# Redesigning a minibinder against an Enterococcus ArsR family transcriptional regulator

Target sequence: MIYWRSIMNVDGNIVSYMQDIFELLSCKTRLKIVLALNDRERSVNQLKSYLKISQSGISHQLAILRKHHLVSFRKNGRTRIYTLSDEHIEDMIRLLTIHAKE

Starting binder: MRFYVDKRATESVIEEGDVFRFEGERYRVTASASLYRLKDENGRRVYYTQLVLARNLDSGSRVLFWLAFQRDEDGELELVAVVAREARRR

Predicted starting complex, target first:
Amino acid sequence: MIYWRSIMNVDGNIVSYMQDIFELLSCKTRLKIVLALNDRERSVNQLKSYLKISQSGISHQLAILRKHHLVSFRKNGRTRIYTLSDEHIEDMIRLLTIHAKE
Amino acid sequence: MRFYVDKRATESVIEEGDVFRFEGERYRVTASASLYRLKDENGRRVYYTQLVLARNLDSGSRVLFWLAFQRDEDGELELVAVVAREARRR
């Protein structure tokens, strides 16, 4: 049995960061995009085809995700190829995926 | 403020199967992520964070816990923040 005391917020910056990430991933469309990128890297067109969401809808959500550093991209010619930013995001998505199956 | 993962720790604070009490309720961990060391953009603040999925043993509710630790004077990880979100699914 592990006992934790009530939350102490010693530094609001880490709490704000963690809360922002949870809020971003509460949007169904954003979660679908992140799940698709967890599977493999994809362009906007590949995300549109895979998720069957409008191109403007995909581009809008990618801009939000990129602003908060959940995704990044590299250029391949004129095309942007998106990926998840780092491994702790990948682990978070794994846990969310396990939860969704229950 | 932005934080970056700079290291995946080899140690773990919470493991699957662990039971803990939070705000008067008991939870069992059903899945856990690795412990990650995060630094802010200036490298001045260092946290160790771990995400766990747990089930409330009384209500059956499932909760995602994101825990943040800092090392104390003795080098031990001390819990300094918890963000929890009920993870409802169908």

Every structure here, and every gain, loss or tie, is a computed estimate rather than a measurement.

## Step 1: F20V, L38I

Binder Phe20, on strand 2, rests against target Ile2 and Trp4, while Leu38, on strand 4, meets target Tyr17. The predicted effect is neutral, so the starting design remains the parent sequence. Val20 keeps both partners, suggesting that a ring is unnecessary here, and Ile38 only grazes target Ile14 and Tyr17.

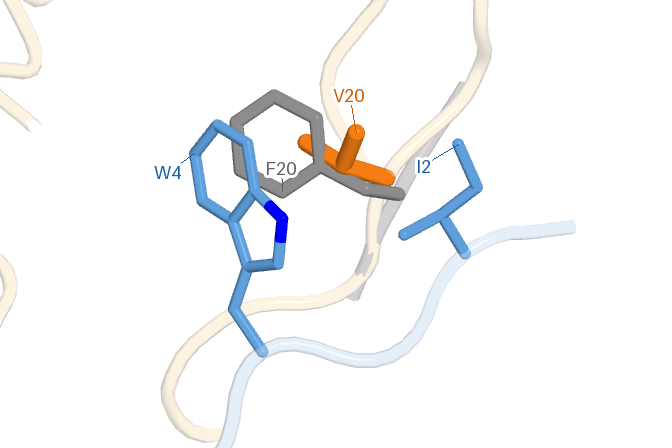
F20V beside target Ile2 and Trp4, with the old side chain gray, the new one orange and target residues blue. Each close-up shows one of several predicted models, with close polar atoms joined by dashes; the text counts only contacts that most of the models share.

## Step 2: A68R, V80L

Binder Ala68, on strand 6, touches target Met18; Val80, on strand 7, brushes the target's Met8–Val10 loop. The pair underperforms badly in silico and is dropped. The binder cannot be placed reliably, so its contacts are unknown. A long, charged arginine may not fit against Met18, though Leu80 could also be responsible.

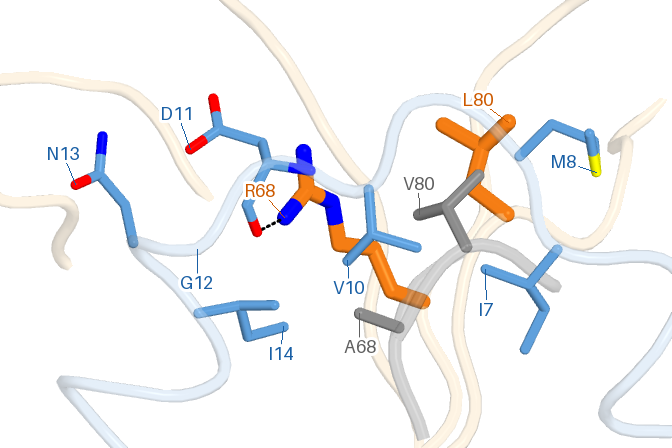
A68R and V80L near target Ile7, Met8, Val10, Asp11 and Ile14.

## Step 3: R26L, Y47H

Binder Arg26 hardly reaches target Met1, while Tyr47, on strand 5, hydrogen-bonds to target Asp11 and contacts Ile14. Predicted affinity holds level, and the parent sequence stays. Leu26 settles against Met1 and His47 keeps only Ile14, so the Asp11 bond appears dispensable or compensated.

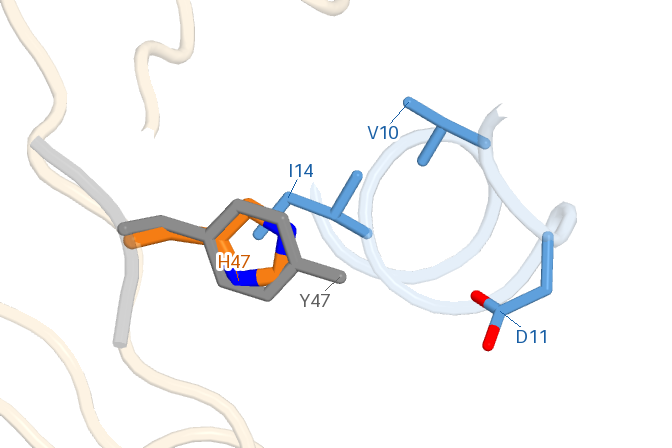
Y47H with target Val10, Asp11 and Ile14.

## Step 4: F20Y, R89H

Binder Phe20 contacts target Ile2 and Trp4; Arg89, in the tail, has no regular partner. The swaps make no real difference in silico and are not kept. Tyr20 meets the same two residues and His89 stays free. Position 20 seems tolerant of both size and a hydroxyl.

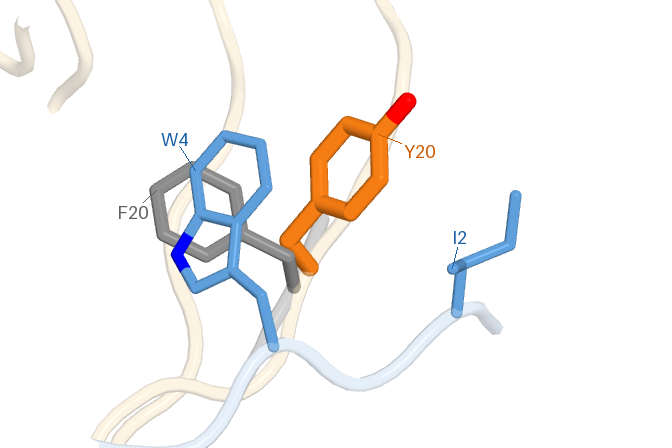
F20Y against target Ile2 and Trp4.

## Step 5: A81D, V83L

On binder strand 7, Ala81 skims target Asn9, Ile14, Val15 and Met18, and Val83 lies against target Val15, Met18, Gln19 and Phe22. This pair is expected to reduce affinity and is discarded. Asp81 hydrogen-bonds to Asn9 but also presses on Ile14, while Leu83 retains only Met18 and Phe22. Placing a carboxylate on this greasy surface may cost more than the bond repays.

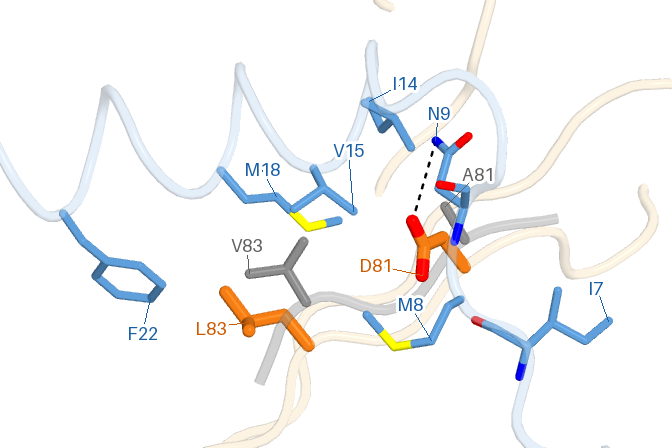
A81D and V83L among target Asn9, Ile14, Val15, Met18 and Phe22.

## Step 6: R45K, L64M

Binder Arg45, in a loop, grazes target Asp11 and Asn13; Leu64, on strand 6, meets target Phe22 and Leu96. The result is a computed tie, leaving the parent sequence in place. Lys45 forms a salt bridge with Asp11 and Met64 adds target Leu95, yet these extra contacts bring no evident benefit.

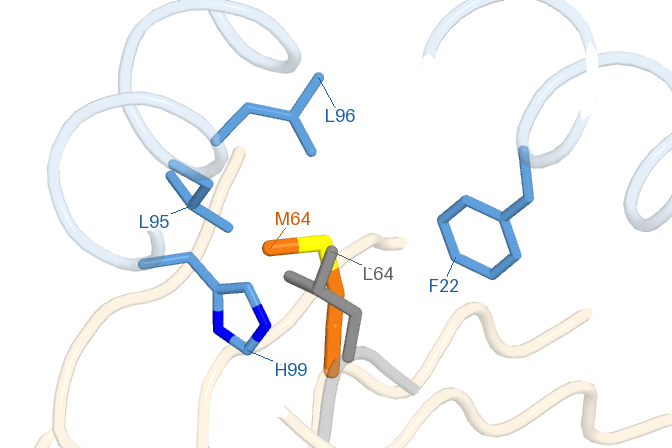
L64M with target Phe22, Leu95, Leu96 and His99.

## Step 7: R21E, A81G, A87L

Binder Arg21 pairs its backbone with target Ile2 and Trp4 and leans on Tyr3. Ala81 lightly touches the target's Ile14–Met18 stretch, and Ala87, in the tail, contacts target His99 and bonds to it through the backbone. The predicted effect is positive, and this becomes the parent sequence.

Glu21 keeps the Ile2 bond and the Tyr3 contact, while Gly81 makes little contact. Leu87 loses its hydrogen bond but reaches target Leu96 as well as His99. Extra hydrophobic burial could explain the gain, although no swap is tested alone.

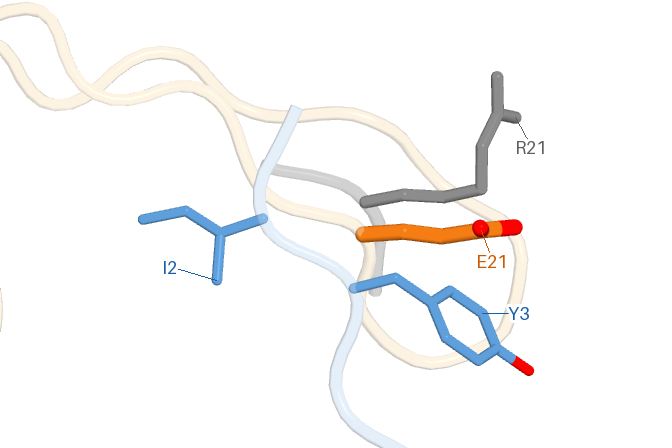
R21E alongside target Ile2 and Tyr3.

## Step 8: V5R, S32E

Binder Val5, on strand 1, touches target His88, and the backbone of Ser32 bonds to target Arg94. Affinity is expected to stay about the same, so neither swap is adopted. Arg5 trades His88 for a salt bridge with target Glu87, perhaps an even exchange. Glu32 keeps the backbone bond, which needs no particular side chain.

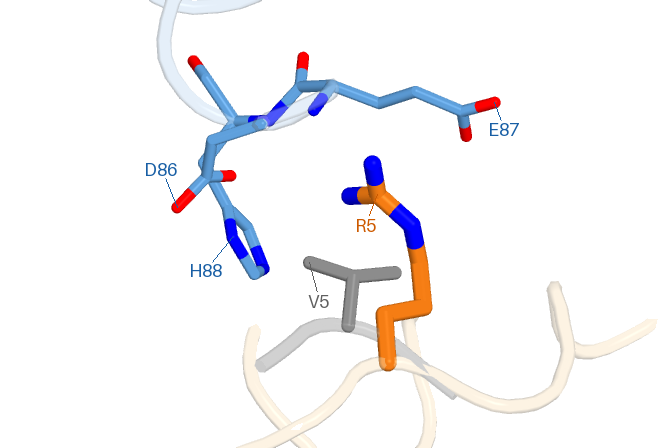
V5R near target Asp86, Glu87 and His88.

## Step 9: F3M, L64V

Binder Phe3 covers target Asn13, Ile14 and Tyr17; Leu64 now meets target Phe22, Met92 and Leu95. In silico, the variant matches the parent sequence without replacing it. Met3 holds only Tyr17, and Val64 contacts Phe22 and target Leu96. With leucine, methionine and valine all accepted, position 64 may need hydrophobicity more than an exact shape.

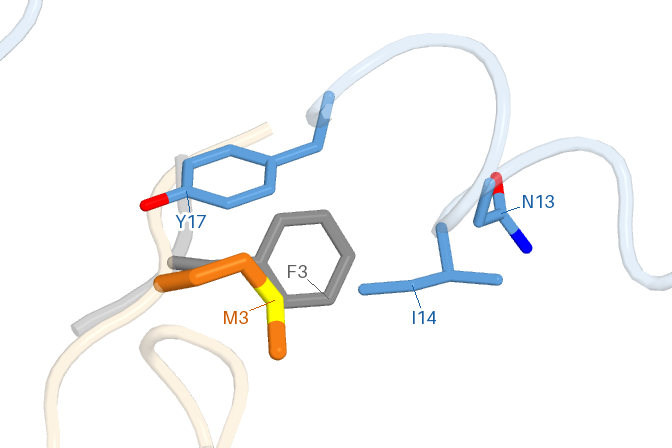
F3M facing target Asn13, Ile14 and Tyr17.

## Step 10: R8Y, V80L

Binder Arg8 just reaches target Glu87, while Val80 now rests on target Asp11 and shares a backbone hydrogen bond with it. The predicted effect is negative, and the pair is set aside. Tyr8 finds no lasting partner, and Leu80 loses Asp11, only brushing target Met8. Valine's preference for strand geometry may support that backbone pairing.

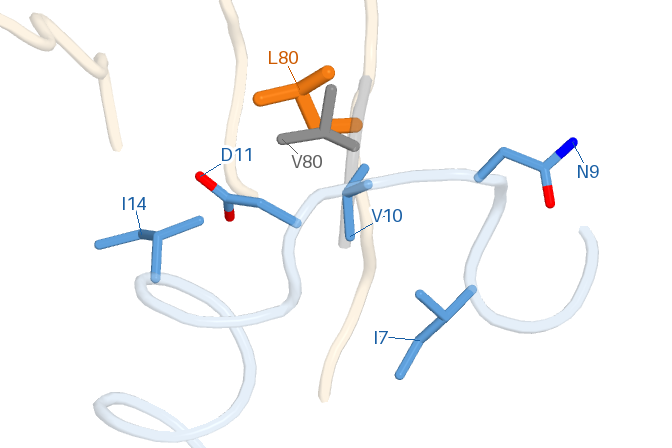
V80L near target Ile7, Asn9, Val10, Asp11 and Ile14.

## Step 11: W66Q, V82A

Binder Trp66, central on strand 6, spans target Tyr17, Met18, Ile21, Phe22, His88 and Met92. Val82 skims target Ile7, Val15 and Met18. Together the swaps are expected to enhance affinity, and both enter the parent sequence.

Gln66 gives up Tyr17 and His88, keeps the other partners and hydrogen-bonds to the Met18 backbone. Ala82 only grazes Met18. A slimmer side chain with a satisfied amide may seat the sheet better, though Ala82 may contribute too.

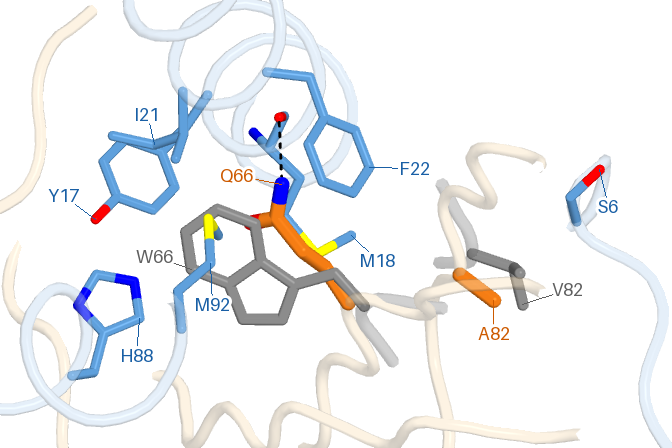
W66Q and V82A with target Tyr17, Met18, Ile21, Phe22, His88 and Met92.

## Step 12: D18S, V83A

Binder Asp18 scarcely meets target Met1; Val83 contacts target Val15, Met18, Gln19 and Phe22. The predicted effect is negligible, and the parent sequence stands. Ser18 has no consistent contact, and Ala83 keeps Met18 and Phe22. Leu83 lost the same two partners in step 5, so that loss alone probably does not explain the earlier decline.

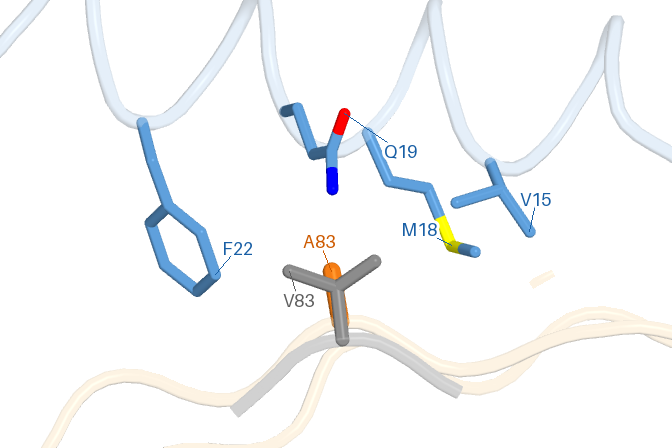
V83A beside target Val15, Met18, Gln19 and Phe22.

## Step 13: F22I, Y36A, L79N

Binder Phe22 brushes target Trp4, and Leu79 rests on it. Tyr36, on strand 4, lies against target Glu87, His88 and Asp91, hydrogen-bonding to the last. The trio is expected to reduce affinity sharply and is rejected.

Ala36 loses all those contacts, Ile22 grazes target Ser6, and Asn79 keeps Trp4 while bonding to Ser6. Removing tyrosine's ring and hydroxyl is a plausible cause, but the other swaps cannot be excluded.

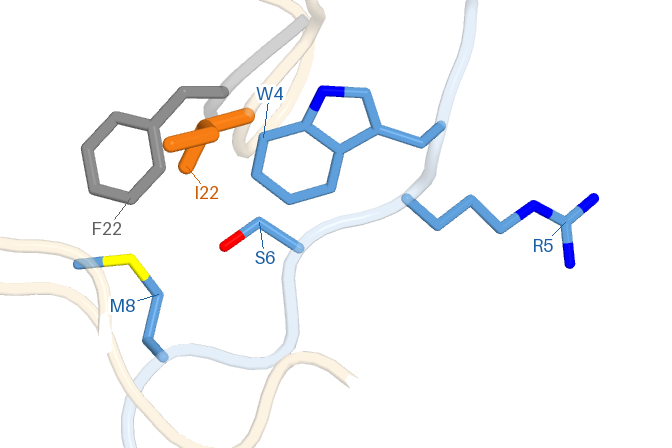
F22I near target Trp4, Arg5, Ser6 and Met8.

## Step 14: E21R, Q66Y, R85F

Binder Glu21 touches target Tyr3 and now pairs with the Trp4 backbone. Gln66 bonds to target Met18 amid Ile21, Phe22 and Met92, and Arg85 contacts target Phe22 and bonds to Ser26. The predicted effect is strongly negative, so the parent sequence is retained.

Arg21 disengages, Tyr66 loses the Met18 bond and Met92, and Phe85 keeps only Phe22. Earlier parents carried Arg21 and a large ring at 66, so the combined loss of hydrogen bonds seems a likelier explanation than charge or bulk alone.

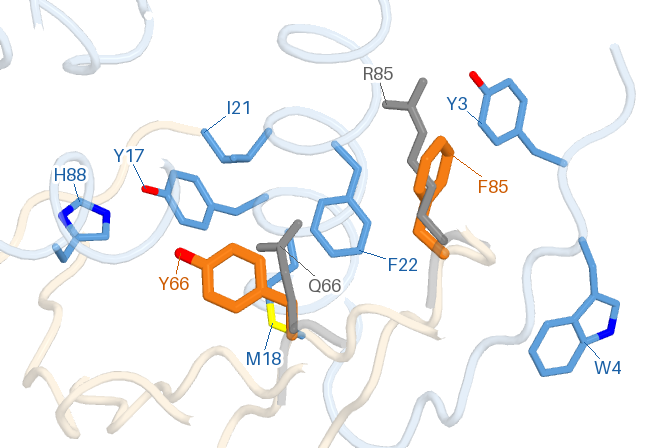
Q66Y and R85F with target Tyr17, Met18, Ile21, Phe22 and His88.

## Step 15: V13P, L79P

Binder Val13 sits in a loop with no stable target contact, and Leu79, on strand 7, touches target Trp4. This variant outperforms the parent sequence in silico and replaces it.

Pro13 stays off the interface, while Pro79 meets target Arg5 and Ile7. Binder Glu21 now pairs its backbone with both, and Phe20 also reaches Ile7. The target's N-terminal strand seems to shift into a better register, though stiffening of the binder by either proline could also help.

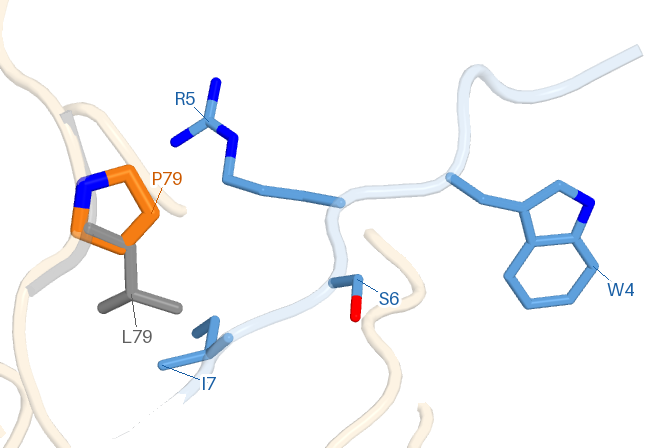
L79P along target Trp4, Arg5, Ser6 and Ile7.

## Step 16: L67Q, V80A

Binder Leu67, on strand 6, contacts target Ile7; Val80 lies against target Val10 and Asp11 and pairs with their backbones. The variant underperforms by a wide margin in silico and is not carried forward.

Gln67 only brushes target Ser6, and Ala80 loses both backbone bonds. Binder Phe20 also lets go of Ile7, and Glu21 of target Arg5. A polar residue at 67 and a weaker strand former at 80 probably loosen the grip on the target's N-terminal segment.

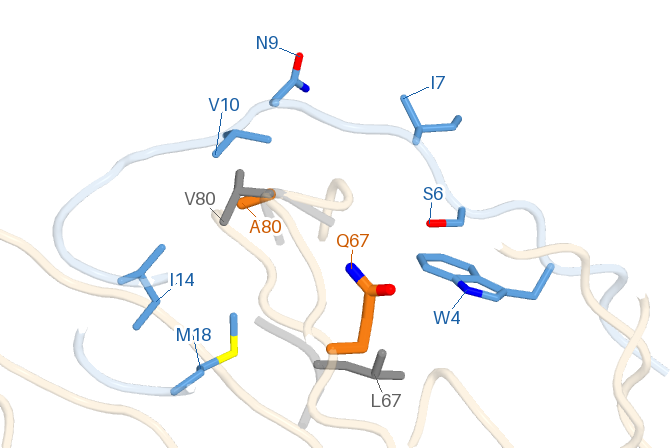
V80A and L67Q near target Ser6, Ile7, Asn9, Val10 and Ile14.

## What this target wants

The best design comes from step 15 and carries V13P, R21E, W66Q, L79P, A81G, V82A and A87L. It has a confidently modelled interface and far outperforms the starting binder in silico.

Final binder: MRFYVDKRATESPIEEGDVFEFEGERYRVTASASLYRLKDENGRRVYYTQLVLARNLDSGSRVLFQLAFQRDEDGELEPVGAVARELRRR

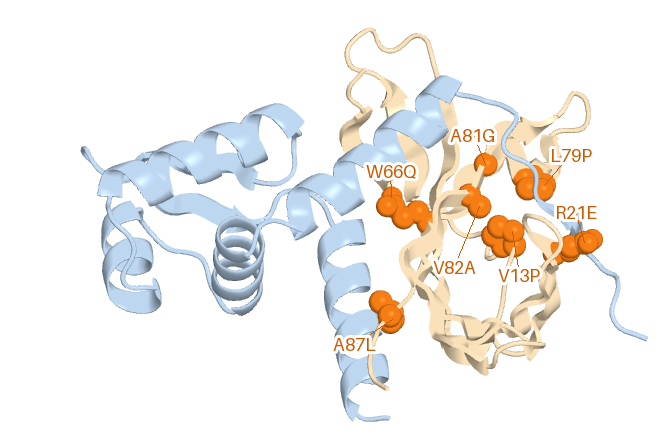
The final complex, with the target pale blue, the binder pale orange and side chains changed from the start as orange spheres.

The predictions favor a binder sheet that covers the target's helices and clasps its N-terminal segment. For the clasp, binder Glu21 pairs with the backbone of target Arg5 and Ile7, and Val80 with Val10 and Asp11, while nonpolar Phe20, Leu67 and Pro79 surround target Ile7.

Over target Met18, Phe22, Met92 and Leu96, the favored pattern is modest hydrophobic side chains at binder 64, 83 and 87, a hydrogen-bonding glutamine at 66, and small residues at 68, 81 and 82. Binder Tyr36 offers a ring and hydroxyl to target His88 and Asp91.

The predictions argue against charge at binder 68 or 81, a polar residue at 67, trimming Tyr36 and replacing Val80, although each was tested only alongside other swaps. New salt bridges from positions 5 and 45 bring no computed gain.